# Mutations in an antibody Fv directed at a Desulfovibrionaceae protein

The target was a conserved domain protein from Desulfovibrionaceae.

Target sequence: MLNRASLEGDVEARLRRLPIGHCLDLRTFKRNRSVCFHRTGADAYGVVEKGFHEESWEGLSLDEALRLLRTLLRREFPRSTKVRCYTLSSPDAADVNRMGHGAGRFGIAR

Starting Fv, numbered sequentially along each chain: VH: EVQLQQSGAELVRPGSSVKISCKGSGYTFTSYAMNWVKQRPGQGLEWIGQILPGFGSANYNGKFKGKATLTADKSSSTAYMQLSSLTSEDSAVYFCASLIPNINYYQEFWGQGTSVTVSS VL: DIVLTQSPASLTVSLGQRATISCRASESVLGTSYSLLHWYQQKPGQPPKLLIYRGSNLDSGIPARFSGSGSRTDFTLTINPVEADDVATYYCQQLYSRPYTFGGGTKLEIK

The predicted pose of the binder on its target:
Amino acid sequence: MLNRASLEGDVEARLRRLPIGHCLDLRTFKRNRSVCFHRTGADAYGVVEKGFHEESWEGLSLDEALRLLRTLLRREFPRSTKVRCYTLSSPDAADVNRMGHGAGRFGIAR
Amino acid sequence: EVQLQQSGAELVRPGSSVKISCKGSGYTFTSYAMNWVKQRPGQGLEWIGQILPGFGSANYNGKFKGKATLTADKSSSTAYMQLSSLTSEDSAVYFCASLIPNINYYQEFWGQGTSVTVSS
Amino acid sequence: DIVLTQSPASLTVSLGQRATISCRASESVLGTSYSLLHWYQQKPGQPPKLLIYRGSNLDSGIPARFSGSGSRTDFTLTINPVEADDVATYYCQQLYSRPYTFGGGTKLEIK
Repeated sequence: MLNRASLEGDVEARLRRLPIGHCLDLRTFKRNRSVCFHRTGADAYGVVEKGFHEESWEGLSLDEALRLLRTLLRREFPRSTKVRCYTLSSPDAADVNRMGHGAGRFGIAR
Repeated sequence: EVQLQQSGAELVRPGSSVKISCKGSGYTFTSYAMNWVKQRPGQGLEWIGQILPGFGSANYNGKFKGKATLTADKSSSTAYMQLSSLTSEDSAVYFCASLIPNINYYQEFWGQGTSVTVSS
Repeated sequence: DIVLTQSPASLTVSLGQRATISCRASESVLGTSYSLLHWYQQKPGQPPKLLIYRGSNLDSGIPARFSGSGSRTDFTLTINPVEADDVATYYCQQLYSRPYTFGGGTKLEIK
């Protein structure tokens, strides 16, 4: 569990060291809403939102992903004081961790 | 079912500007970066840059900064590239492409290409 | 910028023979477990067509006679056996870091 007050800094540090091909999956305590980051290149990230909204983004720089994070935390984690954080070796592992949400959006043809 | 439809060929004068379009359909336009690629006659491919339609932000190959300007209109699912201060070096076919680097899936779609001819 | 050097610039082979095309990167394009290097086929008047992604993965609908190998900086596209439909120019591209550069291309012709 990560503290909401320092979450943006904690996520930035984790995304910078995330191995290419791995994911950083943020979830609510109940695991029913999520924001998942997928590092796809040296400065390239995909993001999948599953919760009150279902959207995805591909090809973001780290800075763009962090700007998006601020928006998605307000939208999907409005009352969370702590956030679950998982480091996963693939986007498919992030989908398995979701409670009742659809498949991830890290590829169209999955 | 996914299509990237580009605007028609352009014949333009040196020193002018041209704006070409790429309309995406059959997929969520705002989810994927739109890339632009240049190909001069009988030559190879050059990556110009990409735009993220959901953000409106663009990343350029430094070689094309000041030459190309990338924009997108989310409401029409259309990406645009403007080329300025045209010279004969800008005569080429320009492709749009949705390129998605991904560990588990790789997906890409290419437009048919737009020919730009700069002629006096 | 990562420079991709393809060799040879052109290649002439007989039908049924093996064609081998090289792409060398100026820096490693290796992610954690795969390289972010892709191979394209392009015929005149057409956009590039993806053949191989991430070094060695055959794209859907591409014949098994195409294969990719290599890692980090040295990559090979192999066509075996070569068929008449394979007359085209072949490009490598890296998607490891921006700008996403291409190799200079290799023209394949049949005797």

All structures and binding effects described here were computed, and would need to be confirmed by experiment.

## The third heavy-chain loop and the light-chain loops

The first variant combined heavy-chain Ile100Val and Tyr105Asn with light-chain Ser97Gly. Ile100 had grazed target Ile108, Ser97 had grazed target Ala42, and Tyr105 had no stable partner. Predicted binding was much lower than for the starting design, which remained the baseline. No reliable complex emerged, and such slight original contacts did not explain the loss.

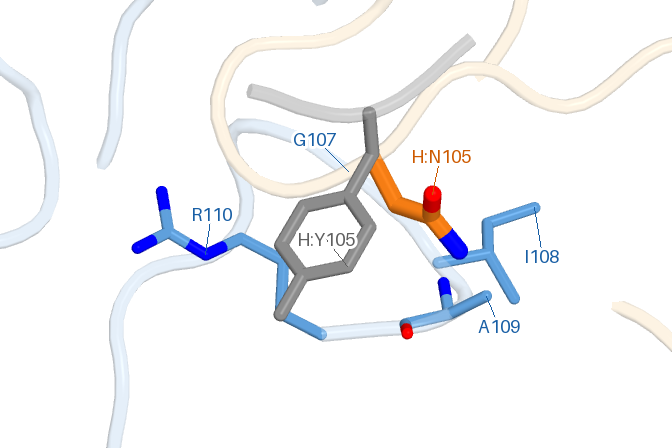
Heavy-chain Tyr105Asn, overlaid on the baseline pose near target Gly107 to Arg110, with the old side chain gray, the new one orange and target residues blue. In every panel, a dashed line is a polar contact in that particular model; only those that persist from model to model count as bonds in the text.

Heavy-chain Tyr32His was tested with light-chain Gly31Tyr and Arg98Gln. Tyr32 had rested against target Glu58 and Arg105, Gly31 had brushed target Ile20, and Arg98 had hydrogen-bonded to the backbone of target Asp43 and Gly59. The computed outcome was a large loss of binding, with no dependable placement of the Fv. Disturbing Arg98's bonds may have contributed, as may the bulk added at position 31.

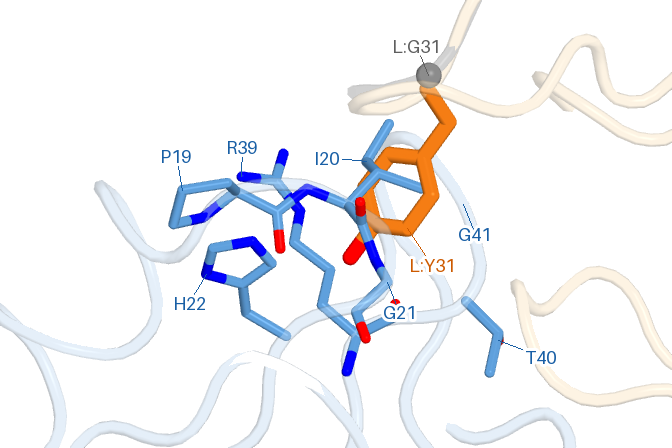
Light-chain Gly31Tyr, overlaid on the baseline pose beside target Pro19 to His22.

Another variant joined heavy-chain Tyr105Arg, at a position without steady contacts, to light-chain Gly31Pro and Tyr34Lys, whose original residues lightly touched target Ile20 and Gly21, respectively. Its modelled grip loosened. The Fv shifted, none of the new residues found a lasting partner, and light-chain Thr32 lost its hydrogen bond to the backbone of target Ile20. Proline's rigidity may have distorted that loop.

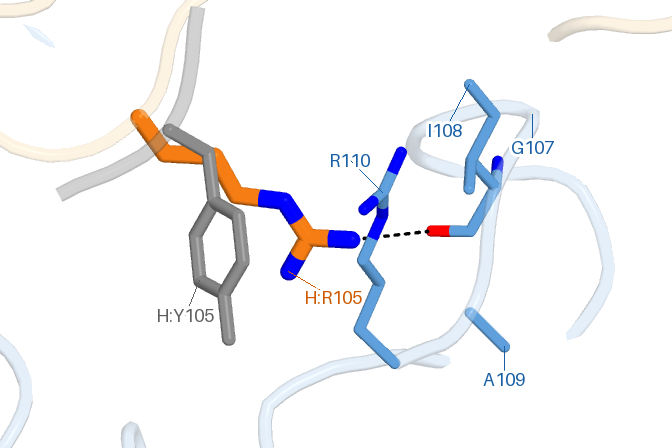
Heavy-chain Tyr105Arg near target Gly107 to Arg110.

## The second and third heavy-chain loops

Heavy-chain Leu52Ile, Ile103Val and Gln107Lys were introduced together. Leu52 had lain against target Gly59 and Leu60, Ile103 against target Pro91, and Gln107 just within reach of target Ile108. Adopting all three was predicted to improve binding, and this variant became the baseline. In a shifted pose, Ile52 kept the same partners, Val103 grazed target Arg110, and Lys107 made no steady contact. These contacts did not account for the gain.

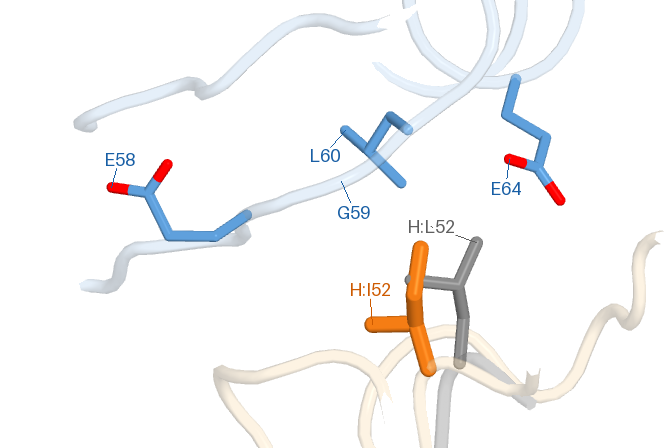
Heavy-chain Leu52Ile beside target Glu58, Gly59, Leu60 and Glu64.

Heavy-chain Asn104Val alone replaced a polar residue that had no consistent target contact. Predicted binding was about steady, and the baseline was kept. Although the pose moved, valine found no partner either, which probably explained the indifference.

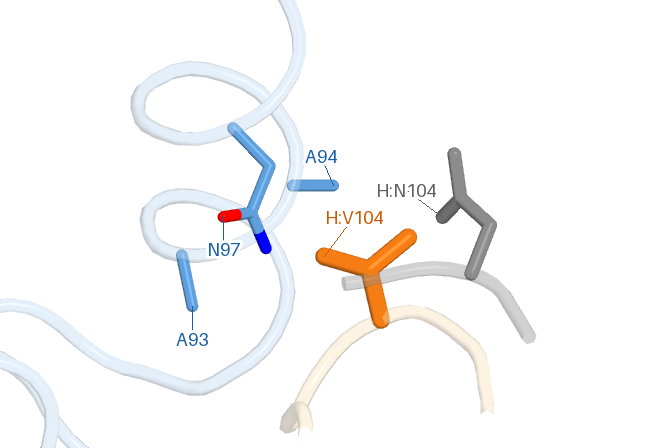
Heavy-chain Asn104Val near target Ala93, Ala94 and Asn97, with the baseline Fv overlaid on the new pose.

## The first heavy-chain loop and the third light-chain loop

Heavy-chain Ser31Leu and Tyr32Trp were combined with light-chain Arg98Ser. Ser31 had hydrogen-bonded to the backbone of target Ser56 and, through its own backbone, to that of target Glu58, against which Tyr32 rested. Arg98 now supplemented its backbone bonds with a salt bridge to target Asp43. The outcome was a steep predicted loss of binding, without a trustworthy structure. Leucine lacks a hydroxyl and serine lacks arginine's reach and charge, so two polar attachments may have failed together.

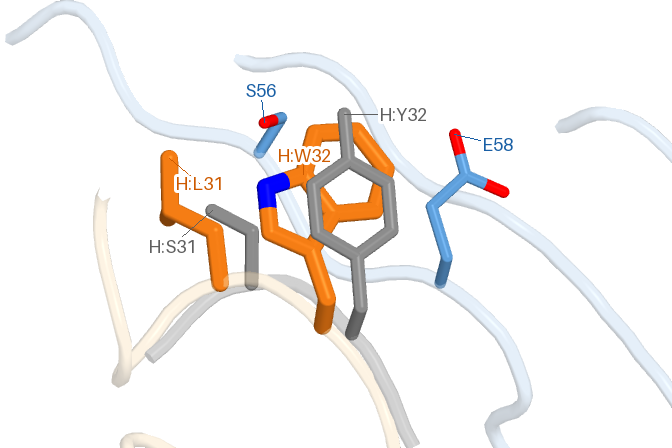
Heavy-chain Ser31Leu and Tyr32Trp, overlaid on the baseline pose beside target Ser56 and Glu58.

Heavy-chain Ser31Tyr altered the same serine, this time with light-chain Thr32Lys and Tyr96Val. Thr32 had touched target Pro19 and bonded to the backbone of target Ile20. Tyr96 had covered target Ile20 and Ala42, sharing a backbone hydrogen bond with the latter. The computed grip loosened greatly, and the binding position became uncertain. Long side chains may have crowded the two hydroxyl sites, while valine offered less surface than tyrosine.

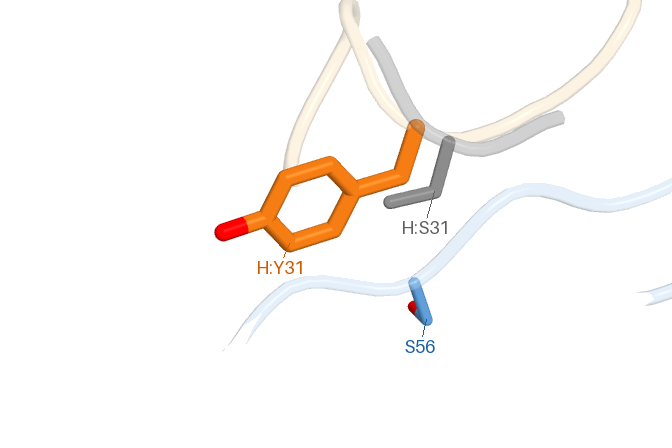
Heavy-chain Ser31Tyr, overlaid on the baseline pose beside target Ser56.

Heavy-chain Ser31Asp and Asn104Arg were tested with light-chain Arg98Lys, changing the serine bonded to target Ser56, an unengaged asparagine and the arginine paired with target Asp43. This combination was predicted to weaken binding severely and gave no credible complex. Lysine preserves charge but lacks arginine's broad array of hydrogen-bond donors, and aspartate might have been repelled by target Glu58. Neither effect was isolated.

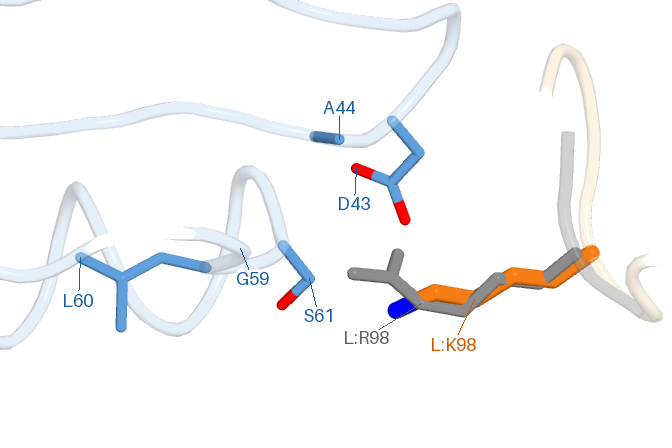
Light-chain Arg98Lys, overlaid on the baseline pose near target Asp43, Gly59 and Leu60.

Heavy-chain Ala33Val, by itself, enlarged a residue that had only skimmed target Glu58. Computed binding was far lower, and the Fv could not be placed with confidence. The likeliest inference was that a branched side chain did not fit, either against the target strand or among the antibody's own loops.

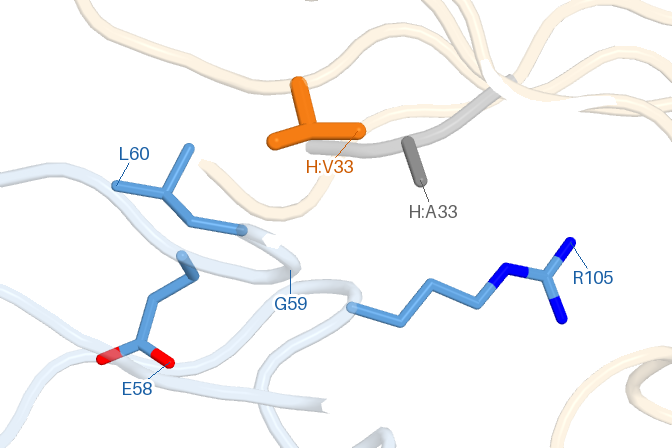
Heavy-chain Ala33Val near target Glu58, Gly59, Leu60 and Arg105.

## Loops facing the target strand and adjoining helix

Heavy-chain Gly54Leu, Asn104Val and Tyr105Val were made together. Gly54 had only brushed target Trp57, and the other two residues had no steady contacts. The predicted outcome was a gain in binding, and the variant became the baseline. Leu54 now lay against Trp57, Val104 grazed target Asp92, and Val105 remained unengaged. As the pose shifted, heavy-chain Ile52 exchanged target Gly59 for Glu64, Val103 reached target His38, and Phe55 left target Leu60. Leucine covering the tryptophan ring was a plausible source of the gain, though it was not tested alone.

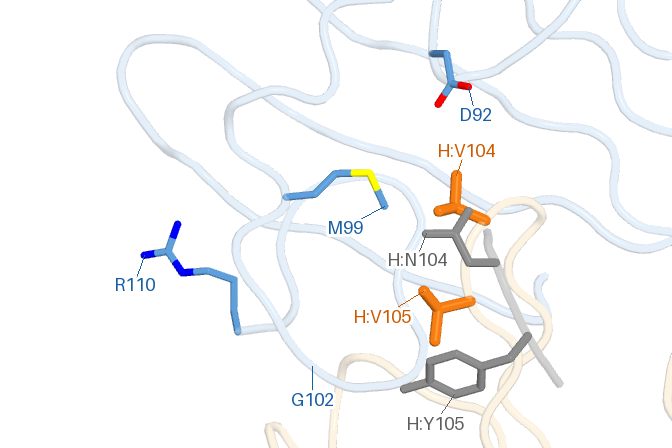
Heavy-chain Asn104Val and Tyr105Val near target Asp92, Met99, Gly102 and Arg110.

Heavy-chain Thr28Leu and Asn102Asp, both at positions without lasting contacts, accompanied light-chain Arg98Val, which removed the partner of target Asp43 and Gly59. The modelled grip slackened sharply, leaving no reliable pose. Valine's inability to make arginine's polar bonds offered the simplest explanation, although the other mutations may have contributed.

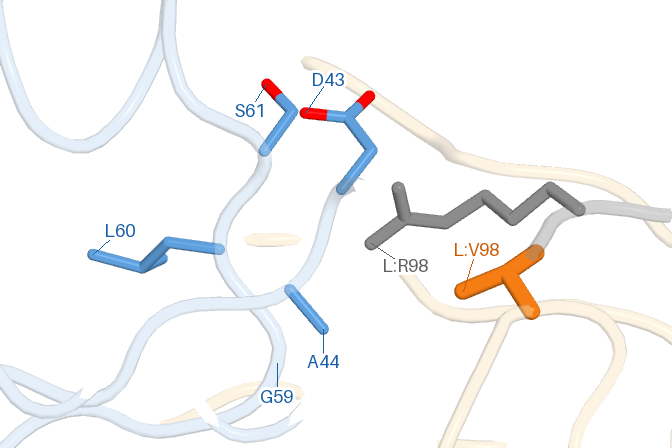
Light-chain Arg98Val near target Asp43, Gly59 and Leu60.

Heavy-chain Ser31Asn and Phe55Asp were combined with light-chain Tyr96Phe. Ser31 had bonded to target Ser56 and Glu58, Phe55 had lain across target helix residues Glu64, Arg67 and Leu68, and Tyr96 had covered target Ile20 and Ala42. The expected result was a large loss of binding, and the complex was poorly defined. Aspartate removed an aromatic surface and put negative charge near Glu64, but the two subtler mutations could not be cleared.

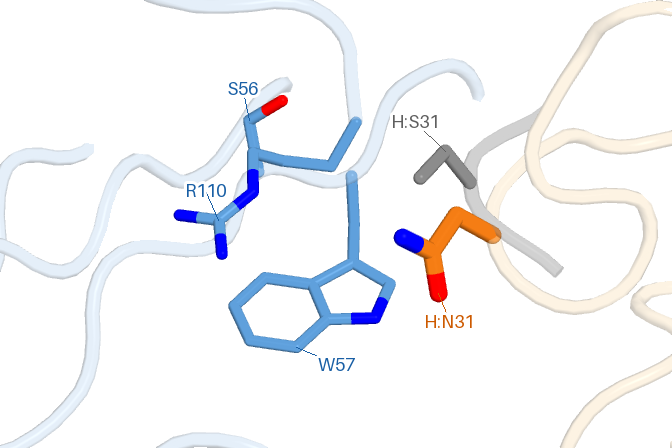
Heavy-chain Ser31Asn, overlaid on the baseline pose near target Ser56, Trp57 and Arg110.

Light-chain Arg98Leu alone replaced the residue bonded to target Asp43 and Gly59. Predicted binding was much lower, with no convincing arrangement of the partners. Changing this position was therefore sufficient for a large loss. Together with the earlier glutamine, serine, lysine and valine variants, this suggested that the site needed both the charge and the hydrogen-bonding geometry of arginine.

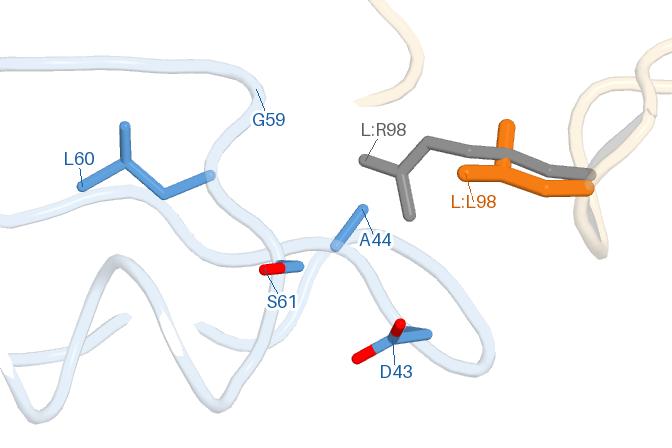
Light-chain Arg98Leu, overlaid on the baseline pose near target Asp43, Gly59 and Leu60.

Heavy-chain Phe55Leu was paired with the heavy-chain reversions Val103Ile and Lys107Gln. Phe55 had spanned target Glu64, Arg67 and Leu68, Val103 had met target His38, and Lys107 had no stable partner. The computed outcome was a loss of binding, so the baseline stood. In the shifted pose, Leu55 retained only Glu64, Ile103 was unengaged, and Gln107 grazed target Arg110. Heavy-chain Ile52 left target Leu60, while Tyr32 and Ser57 gained packing with target Trp57 and Glu64, respectively. Reduced coverage of the helix may have outweighed those additions.

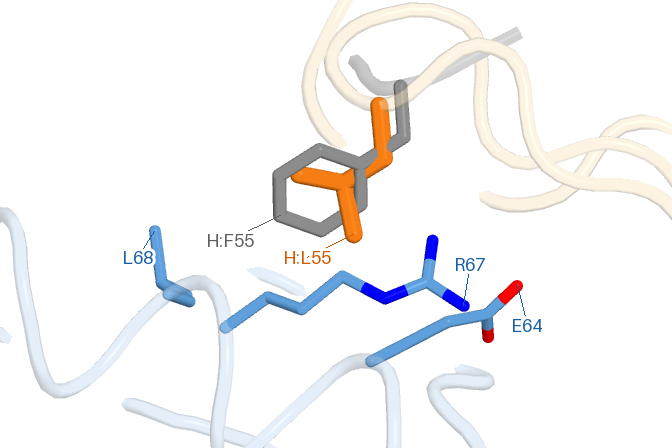
Heavy-chain Phe55Leu beside target Glu64, Arg67 and Leu68.

Heavy-chain Ile100Gln alone replaced a hydrophobic residue that by now had no steady target contact. The predicted grip tightened, and the mutation was kept. Gln100 only brushed target Glu58 and Gly59, but the pose shifted. Heavy-chain Pro101 and Asn102 settled against target Thr40, Asn102 hydrogen-bonded to Glu58, and Val103 left target His38. The benefit thus appeared largely indirect, arising from a better-seated loop.

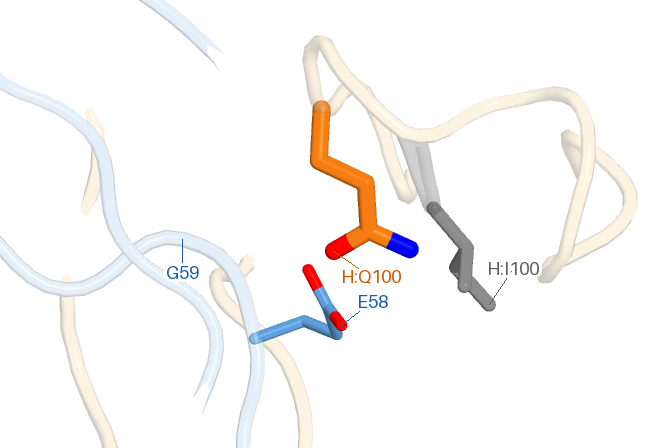
Heavy-chain Ile100Gln near target Glu58 and Gly59, with the baseline Fv overlaid on the new pose.

## The assembled interface

The best design carried heavy-chain Leu52Ile, Gly54Leu, Ile100Gln, Ile103Val, Asn104Val, Tyr105Val and Gln107Lys, with the light chain unchanged. It formed a confidently modelled complex and was predicted to bind far better than the starting Fv.

Final sequence: VH: EVQLQQSGAELVRPGSSVKISCKGSGYTFTSYAMNWVKQRPGQGLEWIGQIIPLFGSANYNGKFKGKATLTADKSSSTAYMQLSSLTSEDSAVYFCASLQPNVVVYKEFWGQGTSVTVSS VL: DIVLTQSPASLTVSLGQRATISCRASESVLGTSYSLLHWYQQKPGQPPKLLIYRGSNLDSGIPARFSGSGSRTDFTLTINPVEADDVATYYCQQLYSRPYTFGGGTKLEIK

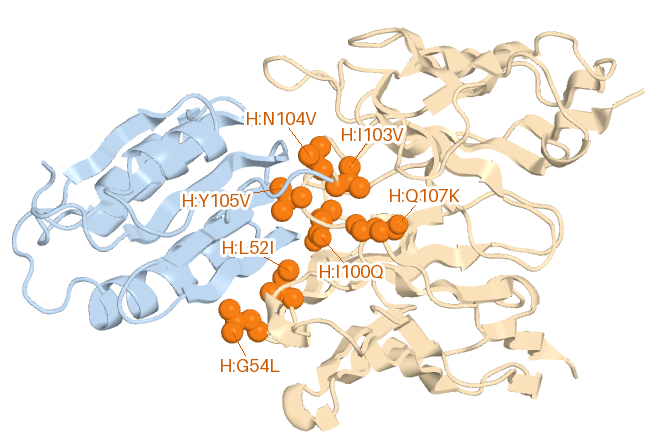
The final complex, with the target pale blue, the Fv pale orange and the side chains that differ from the start shown as orange spheres.

The predictions favored precise polar contacts around the target strand from Ser56 to Leu60 and the loop at Asp43. The clearest requirements were light-chain Arg98, bonding to target Asp43 and Gly59, and a small residue at heavy-chain position 33. Heavy-chain Ser31 and light-chain Thr32 supplied small hydroxyl side chains to the target backbone, and light-chain Tyr96 covered target Ile20 and Ala42, although these three were only ever mutated in combination.

Hydrophobic coverage was favored in the second heavy-chain loop, with Ile52 on target Leu60, Leu54 on target Trp57 and aromatic Phe55 across the helix. In the third heavy-chain loop, polar Gln100 was preferred to isoleucine, with Asn102 bonding to target Glu58. In the final model, heavy-chain Val105 also rested on target Phe106 and Gly107, while heavy-chain Val103 and Lys107 and light-chain Asp59 engaged target Arg110. The predictions argued against replacing light-chain Arg98 or enlarging heavy-chain Ala33 and, less conclusively, against altering heavy-chain Ser31, shrinking heavy-chain Phe55 or disturbing the first light-chain loop.